# Variants of an antibody Fv against the ARID domain of lysine-specific demethylase 5C

The target is the ARID domain of mouse lysine-specific demethylase 5C.

Target sequence: TRVKLNYLDQIAKFWEIQGSSLKIPNVERRILDLYSLSKIVVEEGGYETICKDRRWARVAQRLNYPPGKNIGSLLRSHYERIVYPYEMYQS

Starting Fv, with VH and VL each numbered sequentially: VH: QVQLQESGPGLVKPSQTLSLTCSFSGFSDSSSEGAIGWIRQPSGKGLEWLAYINFKDKKYYNPSLKSRLTISKDTSKNQVSLKITSVTAADTAVYFCARQSYFAFAYWGQGTLVTVSS VL: DIQMTQSTSSLSASVGDRVTITCRASQRIFVFLAWYQQKPGKAVKLLIYYASFLWSGVPSRFSGSGSGTDYTLTISSLQQEDFATYFCQQSLNGTVTFGQGTKLEIK

Predicted complex (target, then binder):
Amino acid sequence: TRVKLNYLDQIAKFWEIQGSSLKIPNVERRILDLYSLSKIVVEEGGYETICKDRRWARVAQRLNYPPGKNIGSLLRSHYERIVYPYEMYQS
Amino acid sequence: QVQLQESGPGLVKPSQTLSLTCSFSGFSDSSSEGAIGWIRQPSGKGLEWLAYINFKDKKYYNPSLKSRLTISKDTSKNQVSLKITSVTAADTAVYFCARQSYFAFAYWGQGTLVTVSS
Amino acid sequence: DIQMTQSTSSLSASVGDRVTITCRASQRIFVFLAWYQQKPGKAVKLLIYYASFLWSGVPSRFSGSGSGTDYTLTISSLQQEDFATYFCQQSLNGTVTFGQGTKLEIK
Repeated sequence: TRVKLNYLDQIAKFWEIQGSSLKIPNVERRILDLYSLSKIVVEEGGYETICKDRRWARVAQRLNYPPGKNIGSLLRSHYERIVYPYEMYQS
Repeated sequence: QVQLQESGPGLVKPSQTLSLTCSFSGFSDSSSEGAIGWIRQPSGKGLEWLAYINFKDKKYYNPSLKSRLTISKDTSKNQVSLKITSVTAADTAVYFCARQSYFAFAYWGQGTLVTVSS
Repeated sequence: DIQMTQSTSSLSASVGDRVTITCRASQRIFVFLAWYQQKPGKAVKLLIYYASFLWSGVPSRFSGSGSGTDYTLTISSLQQEDFATYFCQQSLNGTVTFGQGTKLEIK
């Protein structure tokens, strides 16, 4: 969508400004949807709340990933590395 | 297993160009945050960042030293090099190379001492 | 240009103490703050990235906090091996500046 494309453009520009380049990882053989990941994390109460409540598996479920492959912890790692600094910069 | 090792001349005469090489290994990905940079530390003093170069060869320099610095990368040899022109005694220091993760220098070499003396 | 100030150049504490080391940035640096440990004759080690995230393999007694311009490194129960110099570092907008360092001496 237009909102998703604008989000991806802005986060990529942020990464360039910070001295790096955005490389979007694959999760379960598809490109990770950074926009949906960001939106879901906000809806679930934010990074710290999700970690405290151990709900990264729910984040994976909401992104339509299959259960039982520890995908939640992988998503936490990608969010932490890629999205978290951008989201903190925007707040 | 990430490893970085600095190589340098040990002794350099004033007004010459100091050349340093960082050899690295153990990086299994070419991730966008894998920049390699140089930091120096004069004896008994703090850390001073000099430059880094990222995986797309974009270069960043300490503004106060920028006119004297050149960083480059040789991907075929897994090496990053730094040149510092017109050296003086103020350039005497231990020189470290380090790899970034999460916009921080997560992996450091052991350092190599360079002394600028007549 | 962003300046990083560690106002305390050295401090002394005993094993078991809670120790806090401070760092102040000359402008807002968001989460682009890291903490490092350096022991004499040894390689520098990353402790904290993104102001508060613990680097892999770093003991849980280390923590970071702060935002805006004021940041702290805390060691909750000081151990003998924590004798070292500690540096903060900013990385906002592709440039890097270190604080002057705080030497932690164990009584």

All structures and binding effects described here are computed, and none has been measured.

Round 1. The variant combining VH Ser32 to Asp, VH Asn54 to Thr and VH Tyr102 to Asp looks, in prediction, neither better nor worse than the start, which remains the running best. VH Asp32 and Asp102 form salt bridges with target Lys23 and Arg81, respectively. Hydrogen bonds to target Ser20 and Gly19 are lost, as is the tyrosine's packing against Arg81, so gains and losses may cancel.

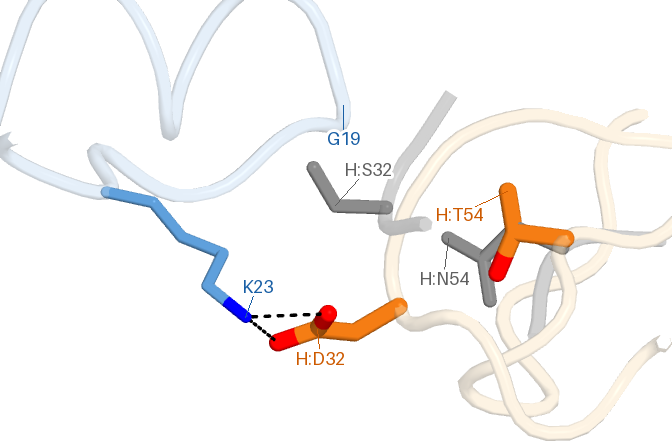
VH Ser32 to Asp and VH Asn54 to Thr, with old side chains (gray) overlaid on the new pose, new side chains in orange, and target Gly19 and Lys23 in blue. Here and below, any dashes link polar atoms that lie close in one sampled model; a bond that most other predictions lack is treated as absent in the text.

Round 2. Next to the running best, the variant with VH Ser32 to Asn, VH Tyr52 to Asn and VL Phe53 to Leu is predicted to bind worse, with some doubt. VH Asn32 still hydrogen-bonds to target Ser20, and VH position 52 gives up only marginal contacts. VL Phe53 lies against target Tyr47, Glu80 and Tyr84, whereas leucine reaches only Glu80. Lost aromatic packing is a plausible cost, although the swaps are not separated.

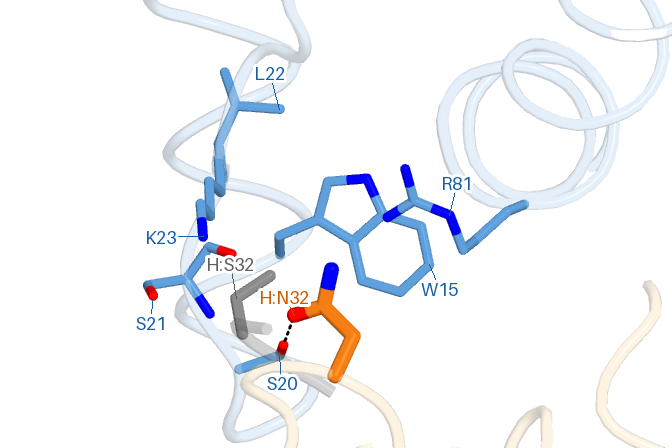
VH Ser32 to Asn, with target Trp15, Ser20, Lys23 and Arg81 among the residues shown.

Round 3. VH Tyr52 to Gln, VL Phe30 to Val and VL Phe32 to His give what is expected to be a far poorer binder than the running best. Beforehand, VL Phe30 rests on target Tyr89, and VL Phe32 on target Phe14, Gln18 and Pro85. Smaller or more polar side chains may cover this largely nonpolar surface poorly, but the variant cannot be placed reliably, so its contacts are unknown.

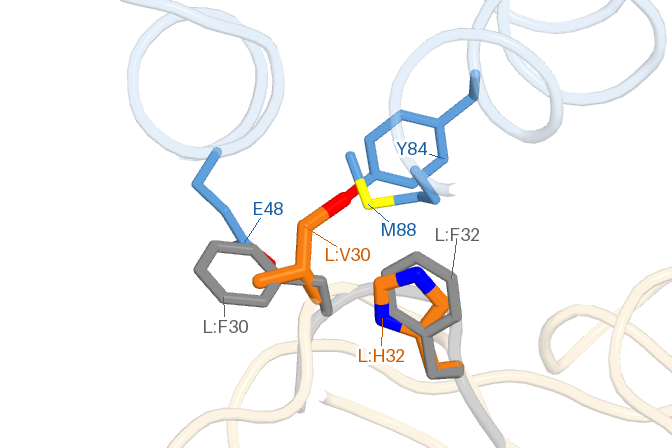
VL Phe30 to Val and VL Phe32 to His, with the old binder overlaid on the new pose near target Glu48, Tyr84 and Met88.

Round 4. Swapping VL Tyr50 to Glu greatly destabilizes the modelled complex. The tyrosine, in CDR-L2, hydrogen-bonds to the backbone of target Arg81 and packs against Tyr84 and Pro85, all of which glutamate only grazes. Losing the ring and its hydroxyl probably explains much of the effect, and a negative charge near target Glu80 may add to it.

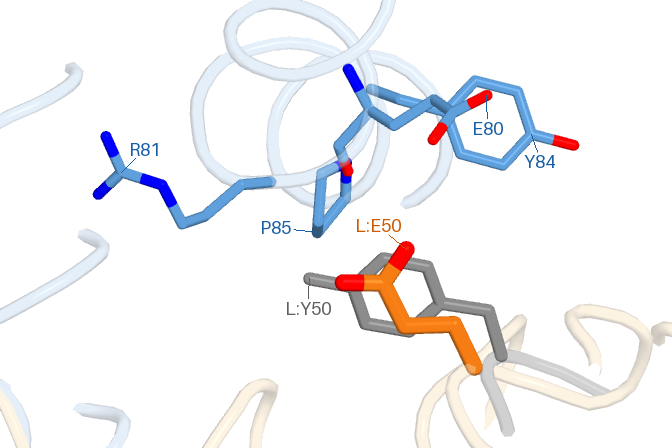
VL Tyr50 to Glu, with target Glu80, Arg81, Tyr84 and Pro85.

Round 5. For VL Phe32 to Leu, VL Phe53 to Leu and VL Leu92 to His, the predicted outcome is a large loss of affinity. The swaps remove two rings that lie against the target's helices and put a polar side chain where leucine meets target Tyr89. No dependable binding arrangement emerges, and the loss cannot be assigned to any one swap.

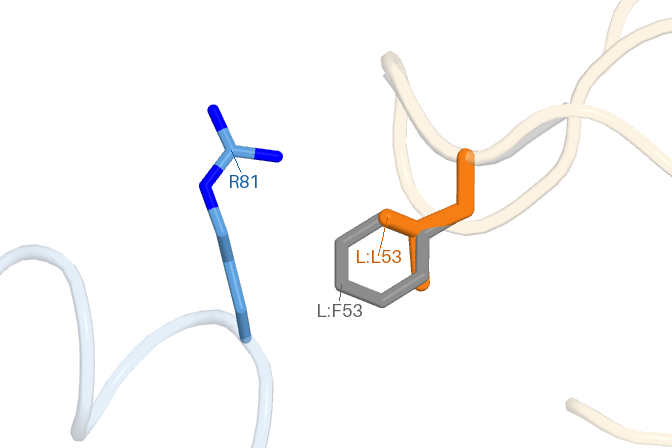
VL Phe53 to Leu, with the old binder overlaid on the new pose near target Arg81.

Round 6. The variant with VH Ser32 to Asp alone looks like a probably weaker binder than the running best in the prediction. The backbone hydrogen bond to target Ser20 disappears, and the aspartate finds no lasting partner. Target Lys23 pairs with VH Glu33 instead, so the salt bridge made by VH Asp32 in round 1 appears to depend on context.

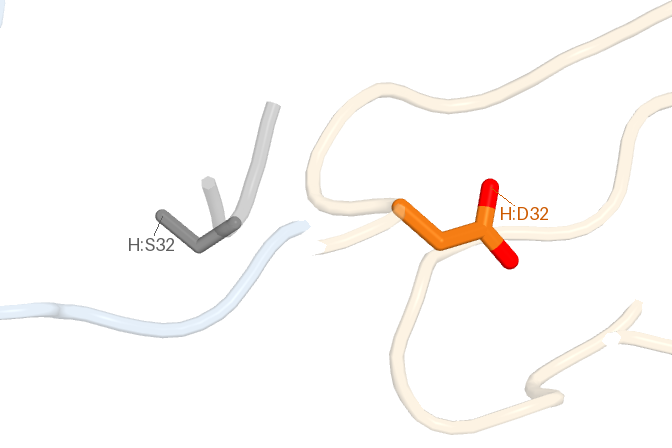
VH Ser32 to Asp, with the old binder overlaid on the new pose and no target residue near enough to show.

Round 7. Next to the running best, the VH Ser32 to Thr variant is predicted to bind about equally well, and it is not kept. Threonine preserves the backbone hydrogen bond to target Ser20, adds another hydrogen bond to Arg81 and packs against Trp15. The contacts do not explain why these additions bring no benefit.

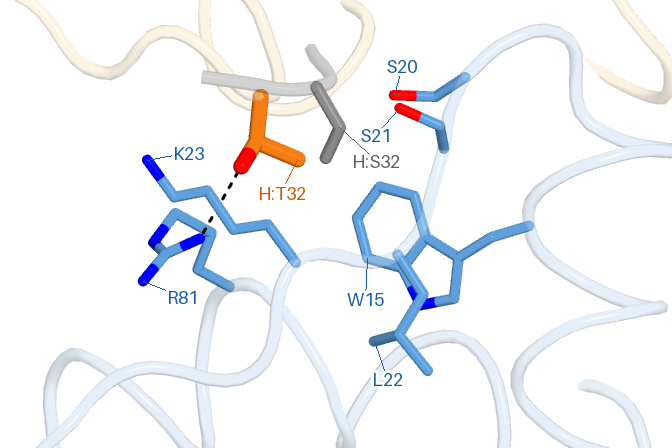
VH Ser32 to Thr, with target Trp15, Ser20 and Arg81 among the residues shown.

Round 8. VH Phe103 to Tyr is expected to give a poorer binder than the running best. This CDR-H3 phenylalanine sits against target Trp15, Gln18 and Pro85. Tyrosine gains a hydrogen bond to target Ser20 but packs only against Trp15, and VL Leu92 loses its contact with target Tyr89. Accommodating the hydroxyl may shift the interface at a cost the new bond does not repay.

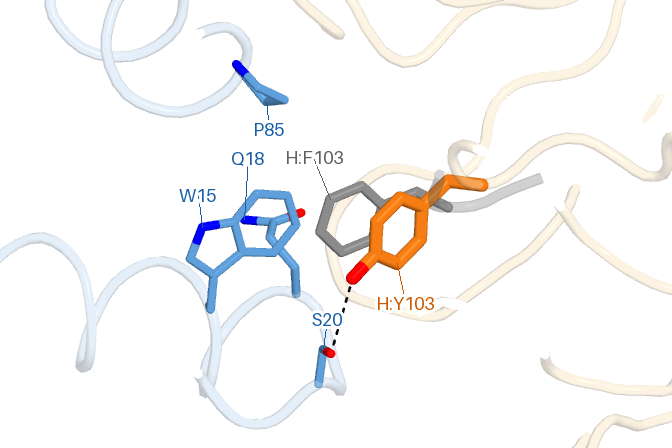
VH Phe103 to Tyr, with target Trp15, Gln18, Ser20 and Pro85.

Round 9. Together, VH Ser30 to Leu, VL Phe32 to Tyr and VL Ser91 to Asn strongly destabilize the computed complex. In the running best, VH Ser30 only brushes target Lys23, while VL Phe32 and the backbone of VL Ser91 both engage target Gln18. Larger side chains may crowd that spot, but the new pose is too uncertain to tell.

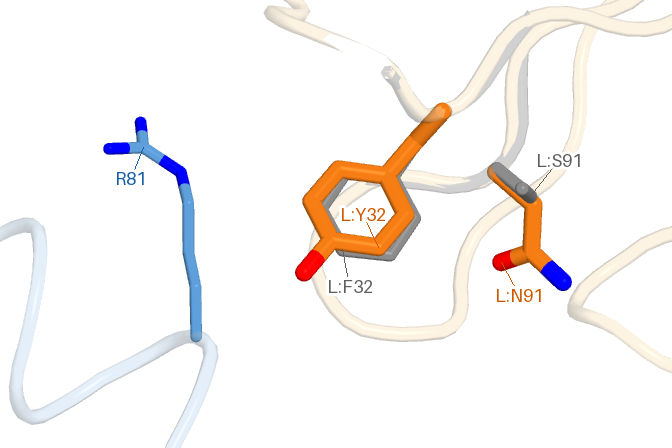
VL Phe32 to Tyr and VL Ser91 to Asn, with the old binder overlaid on the new pose near target Arg81.

Round 10. For VH Glu33 to Asp, VL Leu92 to Phe and VL Gly94 to Ala, the predicted outcome is a gain of affinity, and all three enter the running best. VL Phe92 keeps the leucine's contact with target Tyr89 and also reaches Gln18. VL Ala94, like the glycine, only skims target Ile17 to Gly19, while the shorter VH Asp33 gives up a salt bridge and packing with target Arg81. Broader packing or a stiffer CDR-L3 may outweigh that loss, though no swap is tested alone.

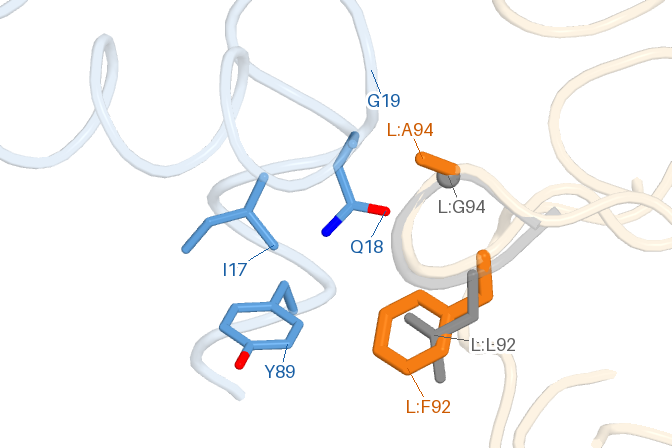
VL Leu92 to Phe and VL Gly94 to Ala, with target Ile17, Gln18, Gly19 and Tyr89.

Round 11. As modelled, the VL Thr95 to Leu variant looks like a worse binder than the running best. Neither residue makes a persistent contact with the target, yet VL Phe92 loses its packing with target Gln18, and VL Phe53 with target Tyr47. The effect is presumably indirect, perhaps through the shape of CDR-L3.

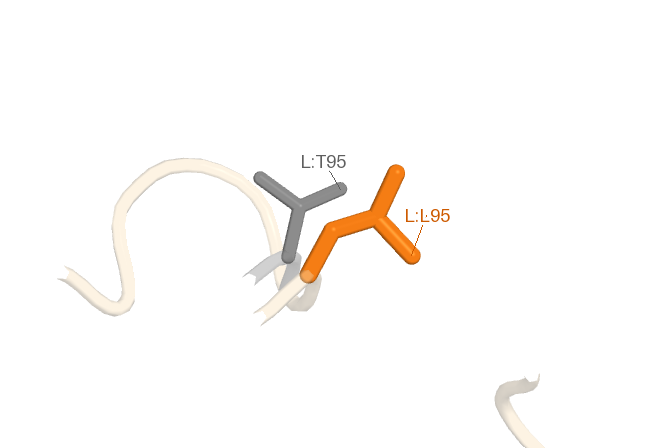
VL Thr95 to Leu, with no target residue near enough to show.

Round 12. Next to the running best, the VH Phe103 to Leu variant is predicted to bind slightly better, and the swap is carried forward. At this stage the phenylalanine touches target Trp15, Gln18 and Ser20, and leucine retains only Trp15. The contacts do not account for the gain, but together with round 8 the result suggests that a compact nonpolar side chain fits more easily here.

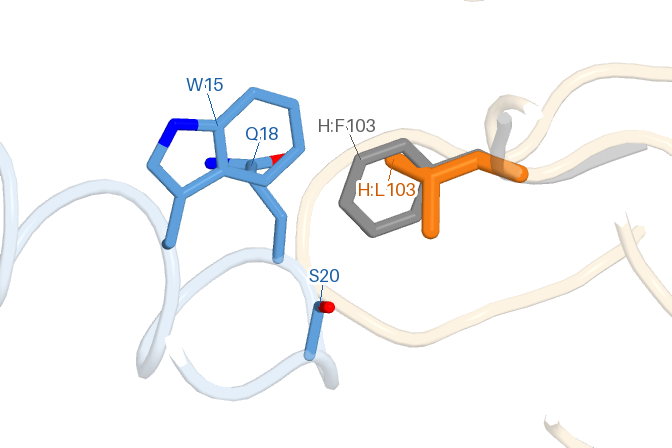
VH Phe103 to Leu, with target Trp15, Gln18 and Ser20.

Round 13. VH Asn54 to His gives a binder expected to be on par with the running best, so asparagine stays. A hydrogen bond to the backbone of target Gly19 is exchanged for packing and a hydrogen bond with Ser20. Nearby, VH Phe55 and Lys56 stop packing against target Ser21, and VH Lys56 hydrogen-bonds to it while approaching the like charge of target Lys23. These changes along the target loop appear to balance.

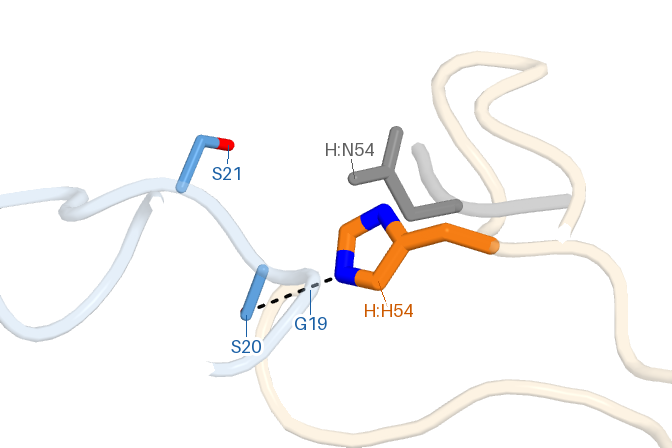
VH Asn54 to His, with target Gly19, Ser20 and Ser21.

Round 14. Swapping VL Val31 to Ile stabilizes the predicted complex, and the variant becomes the running best. Both side chains lie against target Tyr84, Pro85 and Met88, and isoleucine's extra carbon probably fills this hydrophobic patch more fully. VL Phe32 also trades its contact with target Gln18 for one with Tyr89, while VH Tyr102 and VL Tyr49 gain contacts with target Glu80.

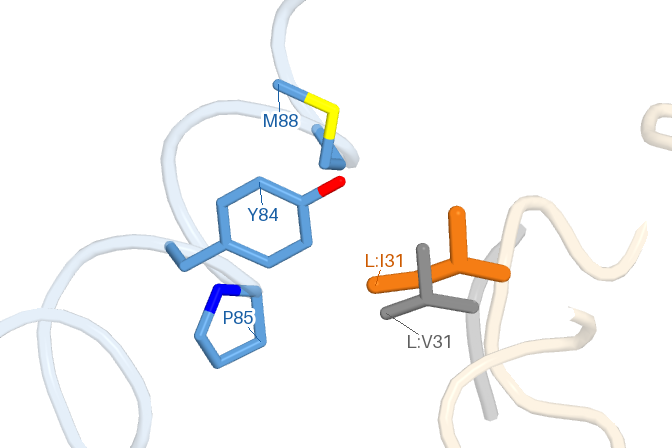
VL Val31 to Ile, with target Tyr84, Pro85 and Met88.

The best design overall carries VH Glu33 to Asp, VH Phe103 to Leu, VL Val31 to Ile, VL Leu92 to Phe and VL Gly94 to Ala. It is predicted to bind far better than the start, and its interface is modelled with confidence.

Final sequence: VH: QVQLQESGPGLVKPSQTLSLTCSFSGFSDSSSDGAIGWIRQPSGKGLEWLAYINFKDKKYYNPSLKSRLTISKDTSKNQVSLKITSVTAADTAVYFCARQSYLAFAYWGQGTLVTVSS VL: DIQMTQSTSSLSASVGDRVTITCRASQRIFIFLAWYQQKPGKAVKLLIYYASFLWSGVPSRFSGSGSGTDYTLTISSLQQEDFATYFCQQSFNATVTFGQGTKLEIK

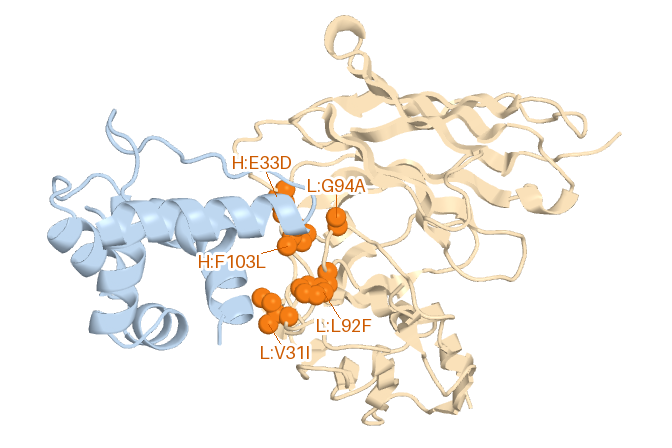
The final complex, with the target in pale blue, the binder in pale orange and side chains that differ from the start as orange spheres.

The predictions chiefly favor hydrophobic and aromatic coverage of the target's helical surface from Glu80 to Tyr89. Single swaps support isoleucine over valine at VL 31 and tyrosine over glutamate at VL 50. Phenylalanines at VL 30, 32, 53 and 92 complete the surface, although their support comes only from combined swaps. Against target Trp15, VH 103 is best kept nonpolar, with leucine slightly ahead of phenylalanine. Around this core, the final model has hydrogen bonds from the backbones of VL Asn93 and Ala94 to target Gln18 and Ile17, from VH Asn54 to target Gly19, and from VL Tyr49 to target Glu80, plus a salt bridge between VH Lys58 and target Glu16.

The predictions disfavor stripping rings from the VL contact surface, tyrosine at VH 103, leucine at VL 95 and probably aspartate alone at VH 32. They give little reason to add salt bridges or hydrogen bonds at the expense of existing packing.